# Nanobody variants against the active-site face of thioredoxin

The nanobody covered the surface around the redox-active cysteines of a bacterial thioredoxin, a patch built mostly from loops, with the start of a helix and a little strand at its edges. All structures and binding changes described here came from a computational assessment of predicted interfaces, and none was measured.

Target sequence: MKAISNNTEFEQIIAGEKPVVLDFYADWCGPCRALLPVLEAVETDYAEHIVVAKVNVDQNPELAAKFGVRSIPAVYLMKNGAVVDQFTGVQGRPEINKRIDHLISADIDNTSKLNIMPH

Starting nanobody: EVQLVESGGGLVQPGGSLRLSCAASGFTFSDYYMSWVRQAPGKGLEWIGEIDTDGTTYYNPSLKSLVTISRDNSKNTLYLQMNSLRAEDTATYYCTAYIDDEYGTVELDNYWGQGTTVTVSS

Predicted structure:
């Protein structure tokens, strides 16, 4: 799983052709540690369809602020530079799989993209 | 006003044991998850473990054999027992408190103590 260490790496990942699953976490966060192996299994199962990446909020406070993260783990599902879906906390595989299947099939090619990244 | 005050730190010889305490006030202690986090000099934060409201514990696998977390809700106090201490266990030890809602989350502005310093040295 890719660990994003700066805004340049973030921009590169979201500019790719695959949808992105983005996990905001901290090393001191117990629920974050519980979610990590679940997302690693998701990454393996969906490897041809998605990119899974993680952001340490202590190392990337500006990126966490850009997404308005107040609670962790916080997971954002992105396609074509827009947030399609999000969830917080530890979720089971059936729920996560459902959201990812929707992400893969989502159509967001209209001119009204989400207004969540002013930079 | 919420307060978390760690105590019990100090100098200990390698192989020794130490029990840290975290006294809590200003919130309903029994409703909160409590955790221990440490920071060695020049290092990042390292999660030690946590204890649920019902006393269930979860540990960092790399520390699991060395530490025991407990709580006494009647005294609003969290404990960390450390055994077989090594030089790499030298750190500032923090307690934290957060509510785990039904979604298993931690708020980023959760409560933190000021820390107590443990030095393991001969």
């Amino acid at each position: 799983m890719k660990a994003i260490s700066n805004n340049t790496e973030f921009e590169q990942i979201i500019a790719g052709e695959k949808p992105v699953v983005l996990d905001f976490y901290a090393d001191w966060c117990g629920p974050c540690r519980a979610l990590l192996p679940v997302l690693e299994a998701v990454e393996t199962d969906y490897a041809e369809h998605i990119v899974v990446a993680k952001v340490n909020v202590d190392q990337n406070p500006e990126l966490a602020a850009k997404f308005g993260v107040r609670s962790i783990p916080a997971v954002y599902l992105m396609k074509n530079g827009a947030v399609v879906d999000q969830f917080t906390g530890v979720q089971g595989r059936p729920e996560i799989n459902k959201r990812i299947d929707h992400l893969i099939s989502a159509d967001i090619d209209n001119t009204s993209k989400l207004n969540i990244m002013p930079h | 006003e919420v307060q978390l005050v760690e105590s019990g730190g100090g100098l200990v010889q390698p192989g020794g044991s130490l029990r840290l305490s975290c006294a809590a006030s200003g919130f309903t202690f029994s409703d909160y998850y409590m955790s221990w986090v440490r920071q060695a000099p020049g290092k990042g934060l390292e999660w030690i473990g946590e204890i649920d409201t019902d006393g269930t514990t979860y540990y960092n696998p790399s520390l699991k054999s060395l530490v025991t977390i407990s709580r006494d809700n009647s005294k609003n106090t969290l404990y960390l027992q450390m055994n077989s201490l090594r030089a790499e266990d030298t750190a500032t030890y923090y307690c934290t408190a957060y509510i785990d809602d039904e979604y298993g989350t931690v708020e980023l502005d959760n409560y933190w103590g000021q820390g107590t310093t443990v030095t393991v040295s001969s």

Each design was compared with the baseline, the best variant up to that point. Residues are numbered sequentially along each chain, without an antibody numbering scheme.

## 1. L108->G

When L108->G was introduced, the predicted complex was weaker. In the starting nanobody, this CDR3 leucine lay against target W28, V69, R70 and I72, and its backbone hydrogen-bonded to that of R70. With glycine, the model could not place the binder reliably. Losing a hydrophobic side chain and loosening the backbone could both have contributed. The starting design remained the baseline.

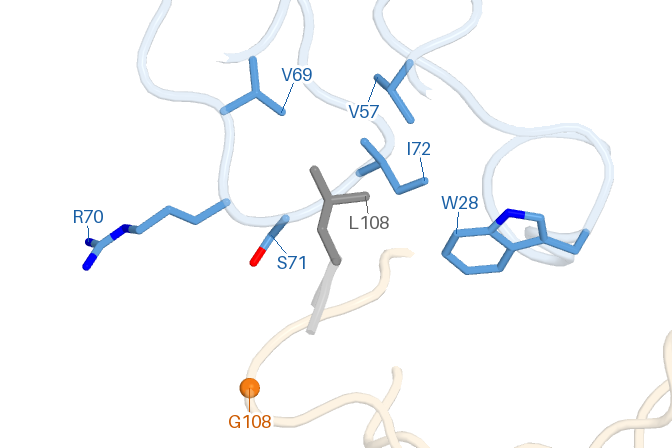
L108->G laid onto the earlier design's pose near target W28, V69, R70 and I72, with the old side chain in gray, the new residue in orange and target residues in blue. The close-ups each come from a single predicted structure, whose polar contacts are dashed; the discussion ignores those that don't recur across predictions.

## 2. D100->I

Per the model, D100->I probably raised affinity by a wide margin. The CDR3 aspartate had made no lasting contact with the target, whereas isoleucine rested on target P31, whose nonpolar ring is a natural partner for an aliphatic side chain.

The gain may also have reflected changes nearby. Binder Y98 now lay against target W28 and hydrogen-bonded to its backbone, binder T105 moved from target T88 to S71, and binder V106 left target C29. This design became the baseline.

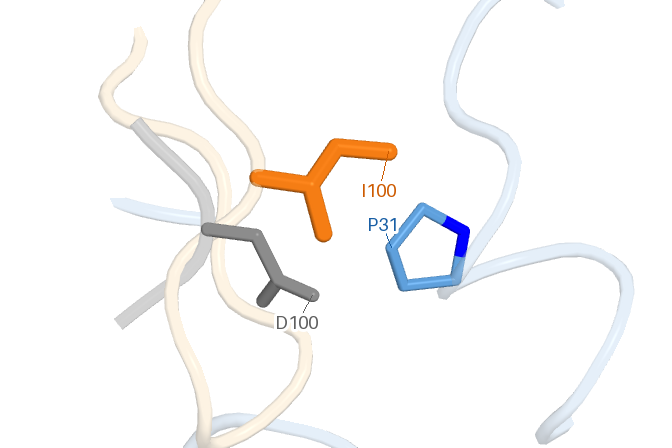
D100->I beside target P31.

## 3. T105->N

The model indicated that T105->N probably impaired recognition severely. The CDR3 threonine had touched target S71 and hydrogen-bonded to the backbone of G89. Asparagine kept that bond, traded S71 for target I72 and T88, and added a hydrogen bond to T88.

Elsewhere, however, binder Y98 lost its hold on target W28, and the backbone bond between binder Y103 and target V90 disappeared. The new local contacts apparently came at the expense of the rest of the loop, and threonine was retained.

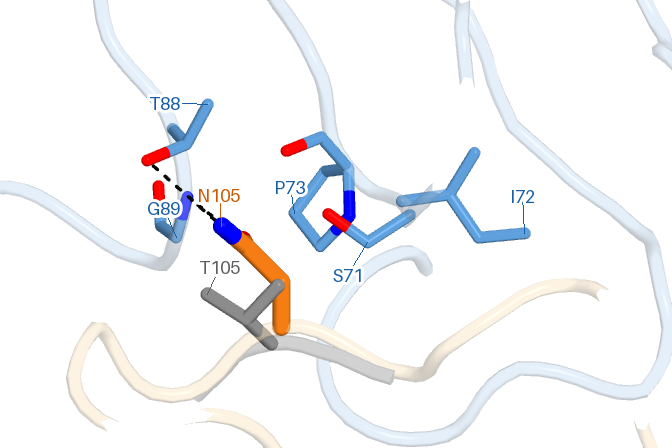
T105->N among target S71, I72, T88 and G89.

## 4. L108->Y

L108->Y seemed to hurt predicted binding badly. The baseline leucine sat among target W28, V57, V69, R70 and I72. Tyrosine preserved the backbone bond to R70, but its packing was limited to V57 and R70. Binder W47 also lost target D27, while binder T105 left target S71 and G89 for T88. The long, flat ring probably fitted this recess less well than branched leucine, and the edit was dropped.

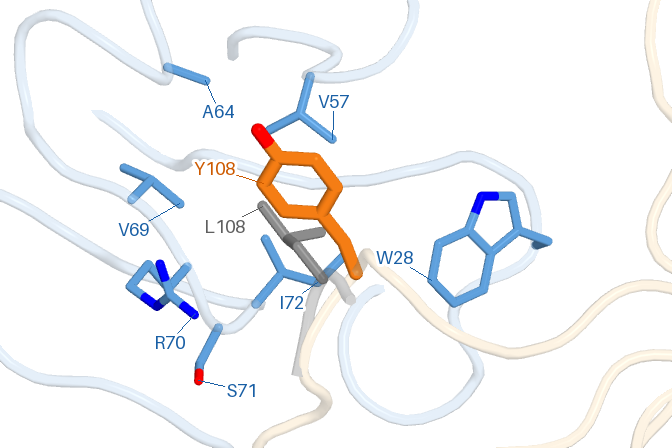
L108->Y with target W28, V57, V69, R70 and I72.

## 5. L108->N

In this binder, L108->N sharply reduced computed binding. Leucine's well-defined seat beside target W28 and I72 gave way to a complex too uncertain for its contacts to be read. Asparagine is close to leucine in size but polar, which suggested that the site needed hydrophobic character as well as volume. The baseline was unchanged.

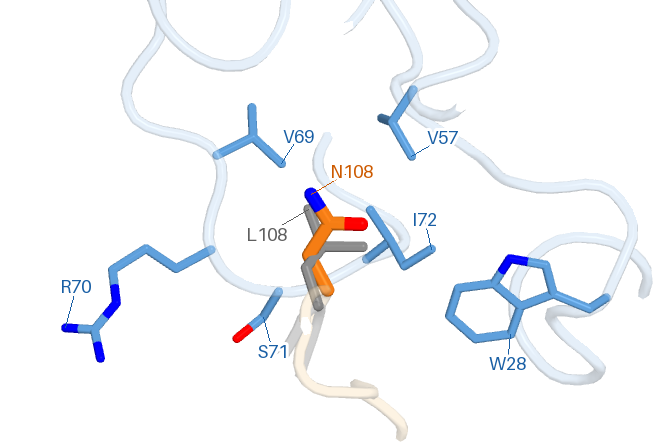
L108->N near target W28, V57, V69 and I72.

## 6. V106->M

With V106->M, the modelled complex was much weaker. This CDR3 valine had nestled against target W28 and P31 while its backbone paired with that of I72. Methionine kept the backbone bond and the W28 contact, but met target C29 and I72 instead of P31. Binder Y98 also stopped leaning on target W28. The longer side chain may have disturbed a closely fitted part of the interface, and valine stayed.

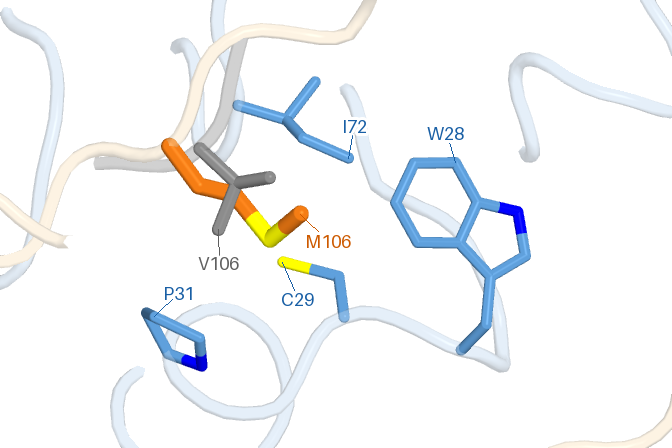
V106->M with target W28, C29, P31 and I72.

## 7. T96->M

According to the model, T96->M probably boosted affinity. Threonine, at the base of CDR3, had no persistent partner on the target, but methionine reached target W28. Binder N110 and W112 gave up their contacts with that tryptophan, and binder T105 lost its hydrogen bond to target G89.

A flexible, sulfur-containing side chain can fit well against an indole ring, and here that plausibly outweighed the losses. M96 joined I100 in the new baseline.

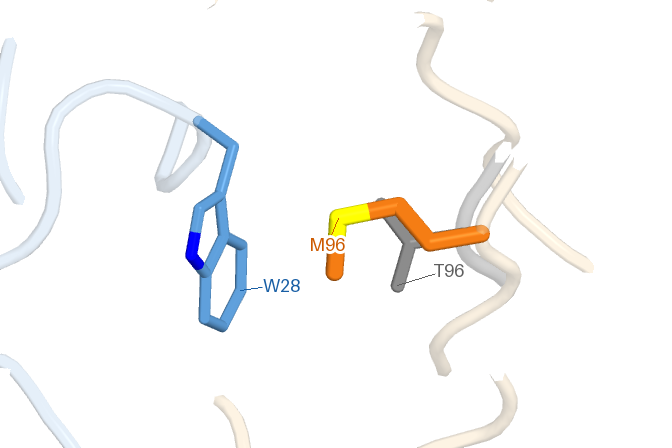
T96->M beside target W28.

## 8. E107->G

E107->G probably impaired recognition, the model suggested. The CDR3 glutamate had only grazed target R70 and S71, as did glycine, so direct contacts did not explain the result. Binder Y103 lost its backbone bond to target V90, and binder T105 slid from target S71 to T88. Added flexibility may have unsettled the loop. The edit was not carried forward.

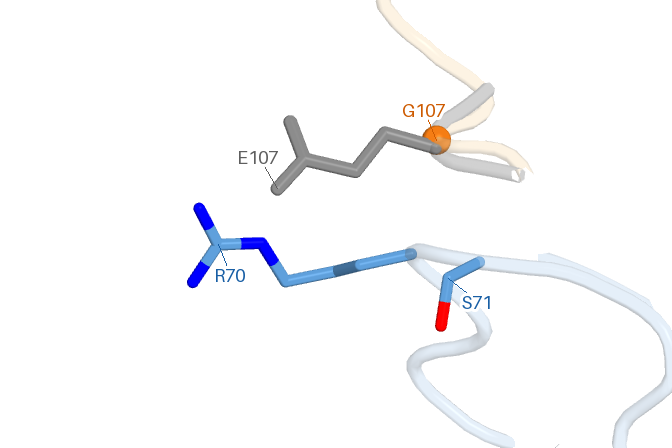
E107->G near target R70 and S71.

## 9. L108->G

On the baseline carrying M96 and I100, L108->G appeared very damaging to predicted binding. It removed the side chain lodged among target W28, V57, V69, R70 and I72, and again no dependable binding geometry emerged. The contacts gained elsewhere in CDR3 apparently could not stand in for the leucine, which was kept.

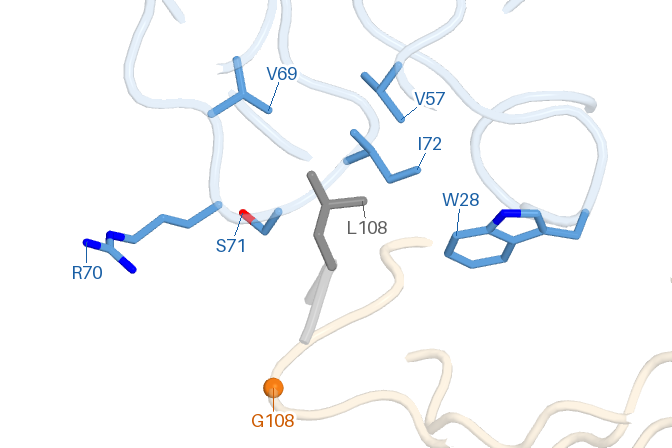
L108->G laid onto the earlier design's pose, with target W28, V57, V69, R70 and I72.

## 10. E107->I

In this nanobody, E107->I greatly reduced expected binding. Like glutamate, isoleucine merely brushed target R70 and S71. Binder Y98 and Y103 lost their hydrogen bonds to the backbones of target W28 and V90, respectively. Binder T105 shifted from target S71 to T88, and binder W112 regained target W28.

Both glycine and isoleucine had now cost the V90 bond, so glutamate may have supported the loop's shape. Its charge might also have suited nearby target R70, although no salt bridge was seen. Glutamate stayed.

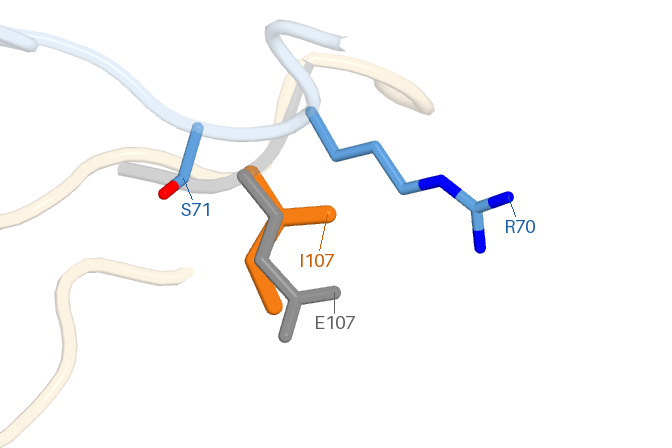
E107->I near target R70 and S71.

## 11. V106->M

When V106->M was introduced alongside M96 and I100, the predicted complex was again far weaker. This time methionine preserved valine's contacts with target W28 and P31 and the backbone bond to I72, and added C29. Binder T105 recovered its bond to target G89, and binder W112 returned to target W28.

Against that, binder L45 lost target D58, and binder Y98 lost both its packing and its hydrogen bond with target W28. Disturbance of Y98 was common to both M106 designs, making it a likelier explanation than loss of the P31 contact. The baseline stood.

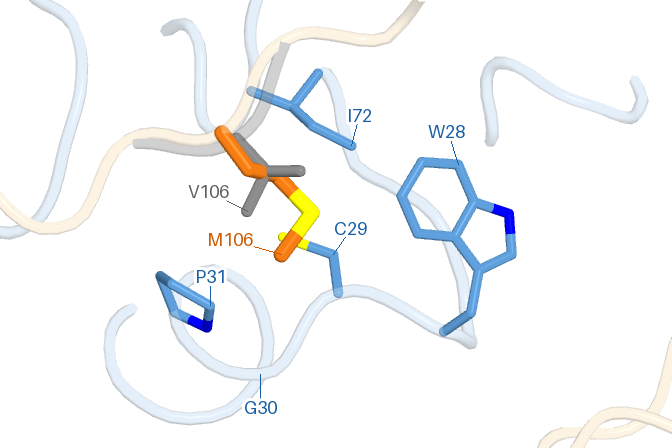
V106->M among target W28, C29, G30, P31 and I72.

## 12. I100->Y

Per the model, I100->Y probably lowered affinity. Tyrosine still touched target P31 and added hydrogen bonds to the backbones of target W28 and G30. However, binder V106 exchanged its packing against target P31 for I72, binder L108 lost target W28, and binder T105 moved from target S71 to T88. Accommodating the larger ring seemingly cost more than the new bonds returned, and isoleucine was retained.

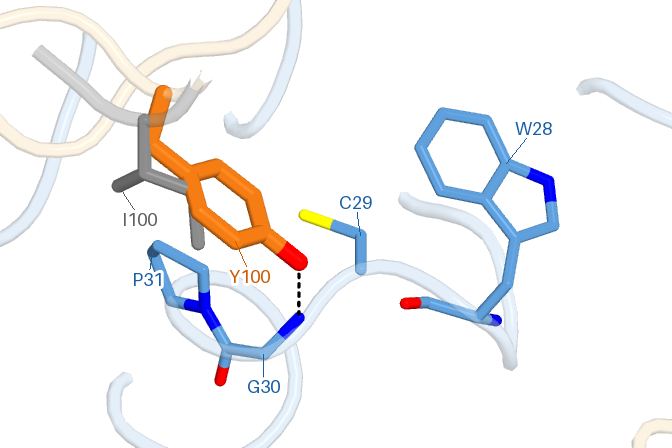
I100->Y with target W28, C29, G30 and P31.

## 13. L108->S

The prediction for L108->S was that recognition probably suffered greatly. Serine kept the backbone pairing with target R70 and offered a further hydrogen bond to that backbone, but all of leucine's packing was gone. Binder W112 regained target W28, and binder T105 swapped target S71 for T88. As with glycine and asparagine, the likely deficit was nonpolar surface to fill the recess. The edit was set aside.

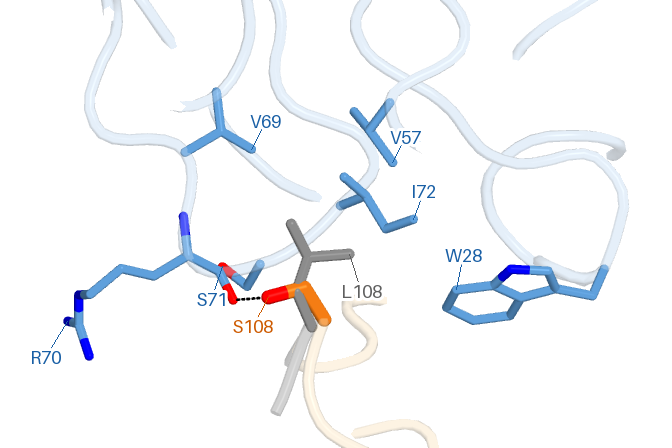
L108->S with target W28, V57, V69, R70 and I72.

## 14. E50->D

E50->D seemed to hurt modelled binding. This CDR2 glutamate formed a salt bridge with target R33, and aspartate did too. The only contact change was binder T105 moving from target S71 to T88. The shorter side chain may have made a less favorable bridge, but the contacts left the cause unclear. Glutamate was kept.

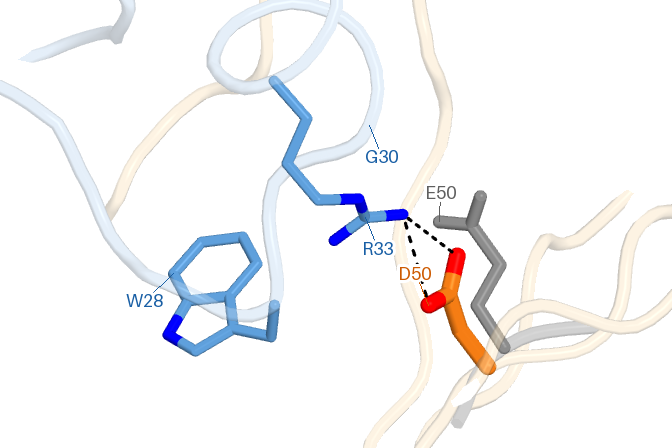
E50->D near target W28, G30 and R33.

## 15. Y98->F

In this binder, Y98->F reduced predicted binding. The CDR3 tyrosine had rested against target W28 and hydrogen-bonded to its backbone. Phenylalanine, lacking the hydroxyl, lost the bond and made only glancing contact, while binder T105 again moved from target S71 to T88. The hydroxyl probably helped position the ring as well as supplying a polar contact. The baseline kept its tyrosine.

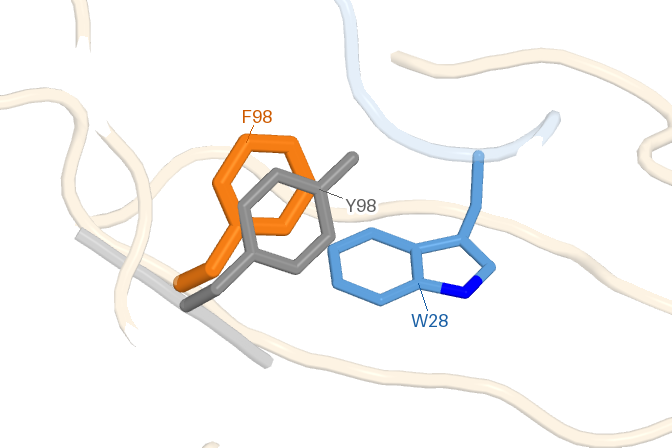
Y98->F beside target W28.

## The final design and what the target asked of it

Design 7, carrying T96->M/D100->I, was the best of the series. Its predicted binding was far better than that of the starting nanobody, and its interface was modelled with confidence.

Final nanobody: EVQLVESGGGLVQPGGSLRLSCAASGFTFSDYYMSWVRQAPGKGLEWIGEIDTDGTTYYNPSLKSLVTISRDNSKNTLYLQMNSLRAEDTATYYCMAYIIDEYGTVELDNYWGQGTTVTVSS

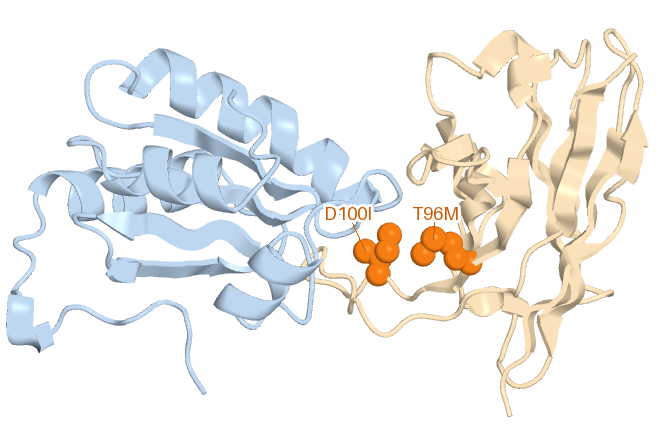
The whole final complex, with thioredoxin in pale blue, the nanobody in pale orange and the side chains changed by T96->M/D100->I as orange spheres.

The predictions favored well-fitted hydrophobic side chains around target W28 and P31: methionine at binder position 96, isoleucine at 100, compact valine at 106 and leucine at 108. The leucine also reached target V57, V69, R70 and I72, and every replacement tried, whether small, polar or aromatic, fared worse. Framework L45 and W47 extended the footprint to target D58 and D27.

Around that core, the predictions favored keeping the backbone hydrogen bonds from binder Y103, V106 and L108 to target V90, I72 and R70, respectively. They preferred tyrosine at binder position 98 for its bond to target W28, glutamate at 50 opposite target R33, threonine at 105, and glutamate at 107 despite its scant contact. They disfavored methionine at 106, tyrosine in place of isoleucine at 100, and asparagine at 105, each of which made new local contacts while its neighbors lost their grip on target W28.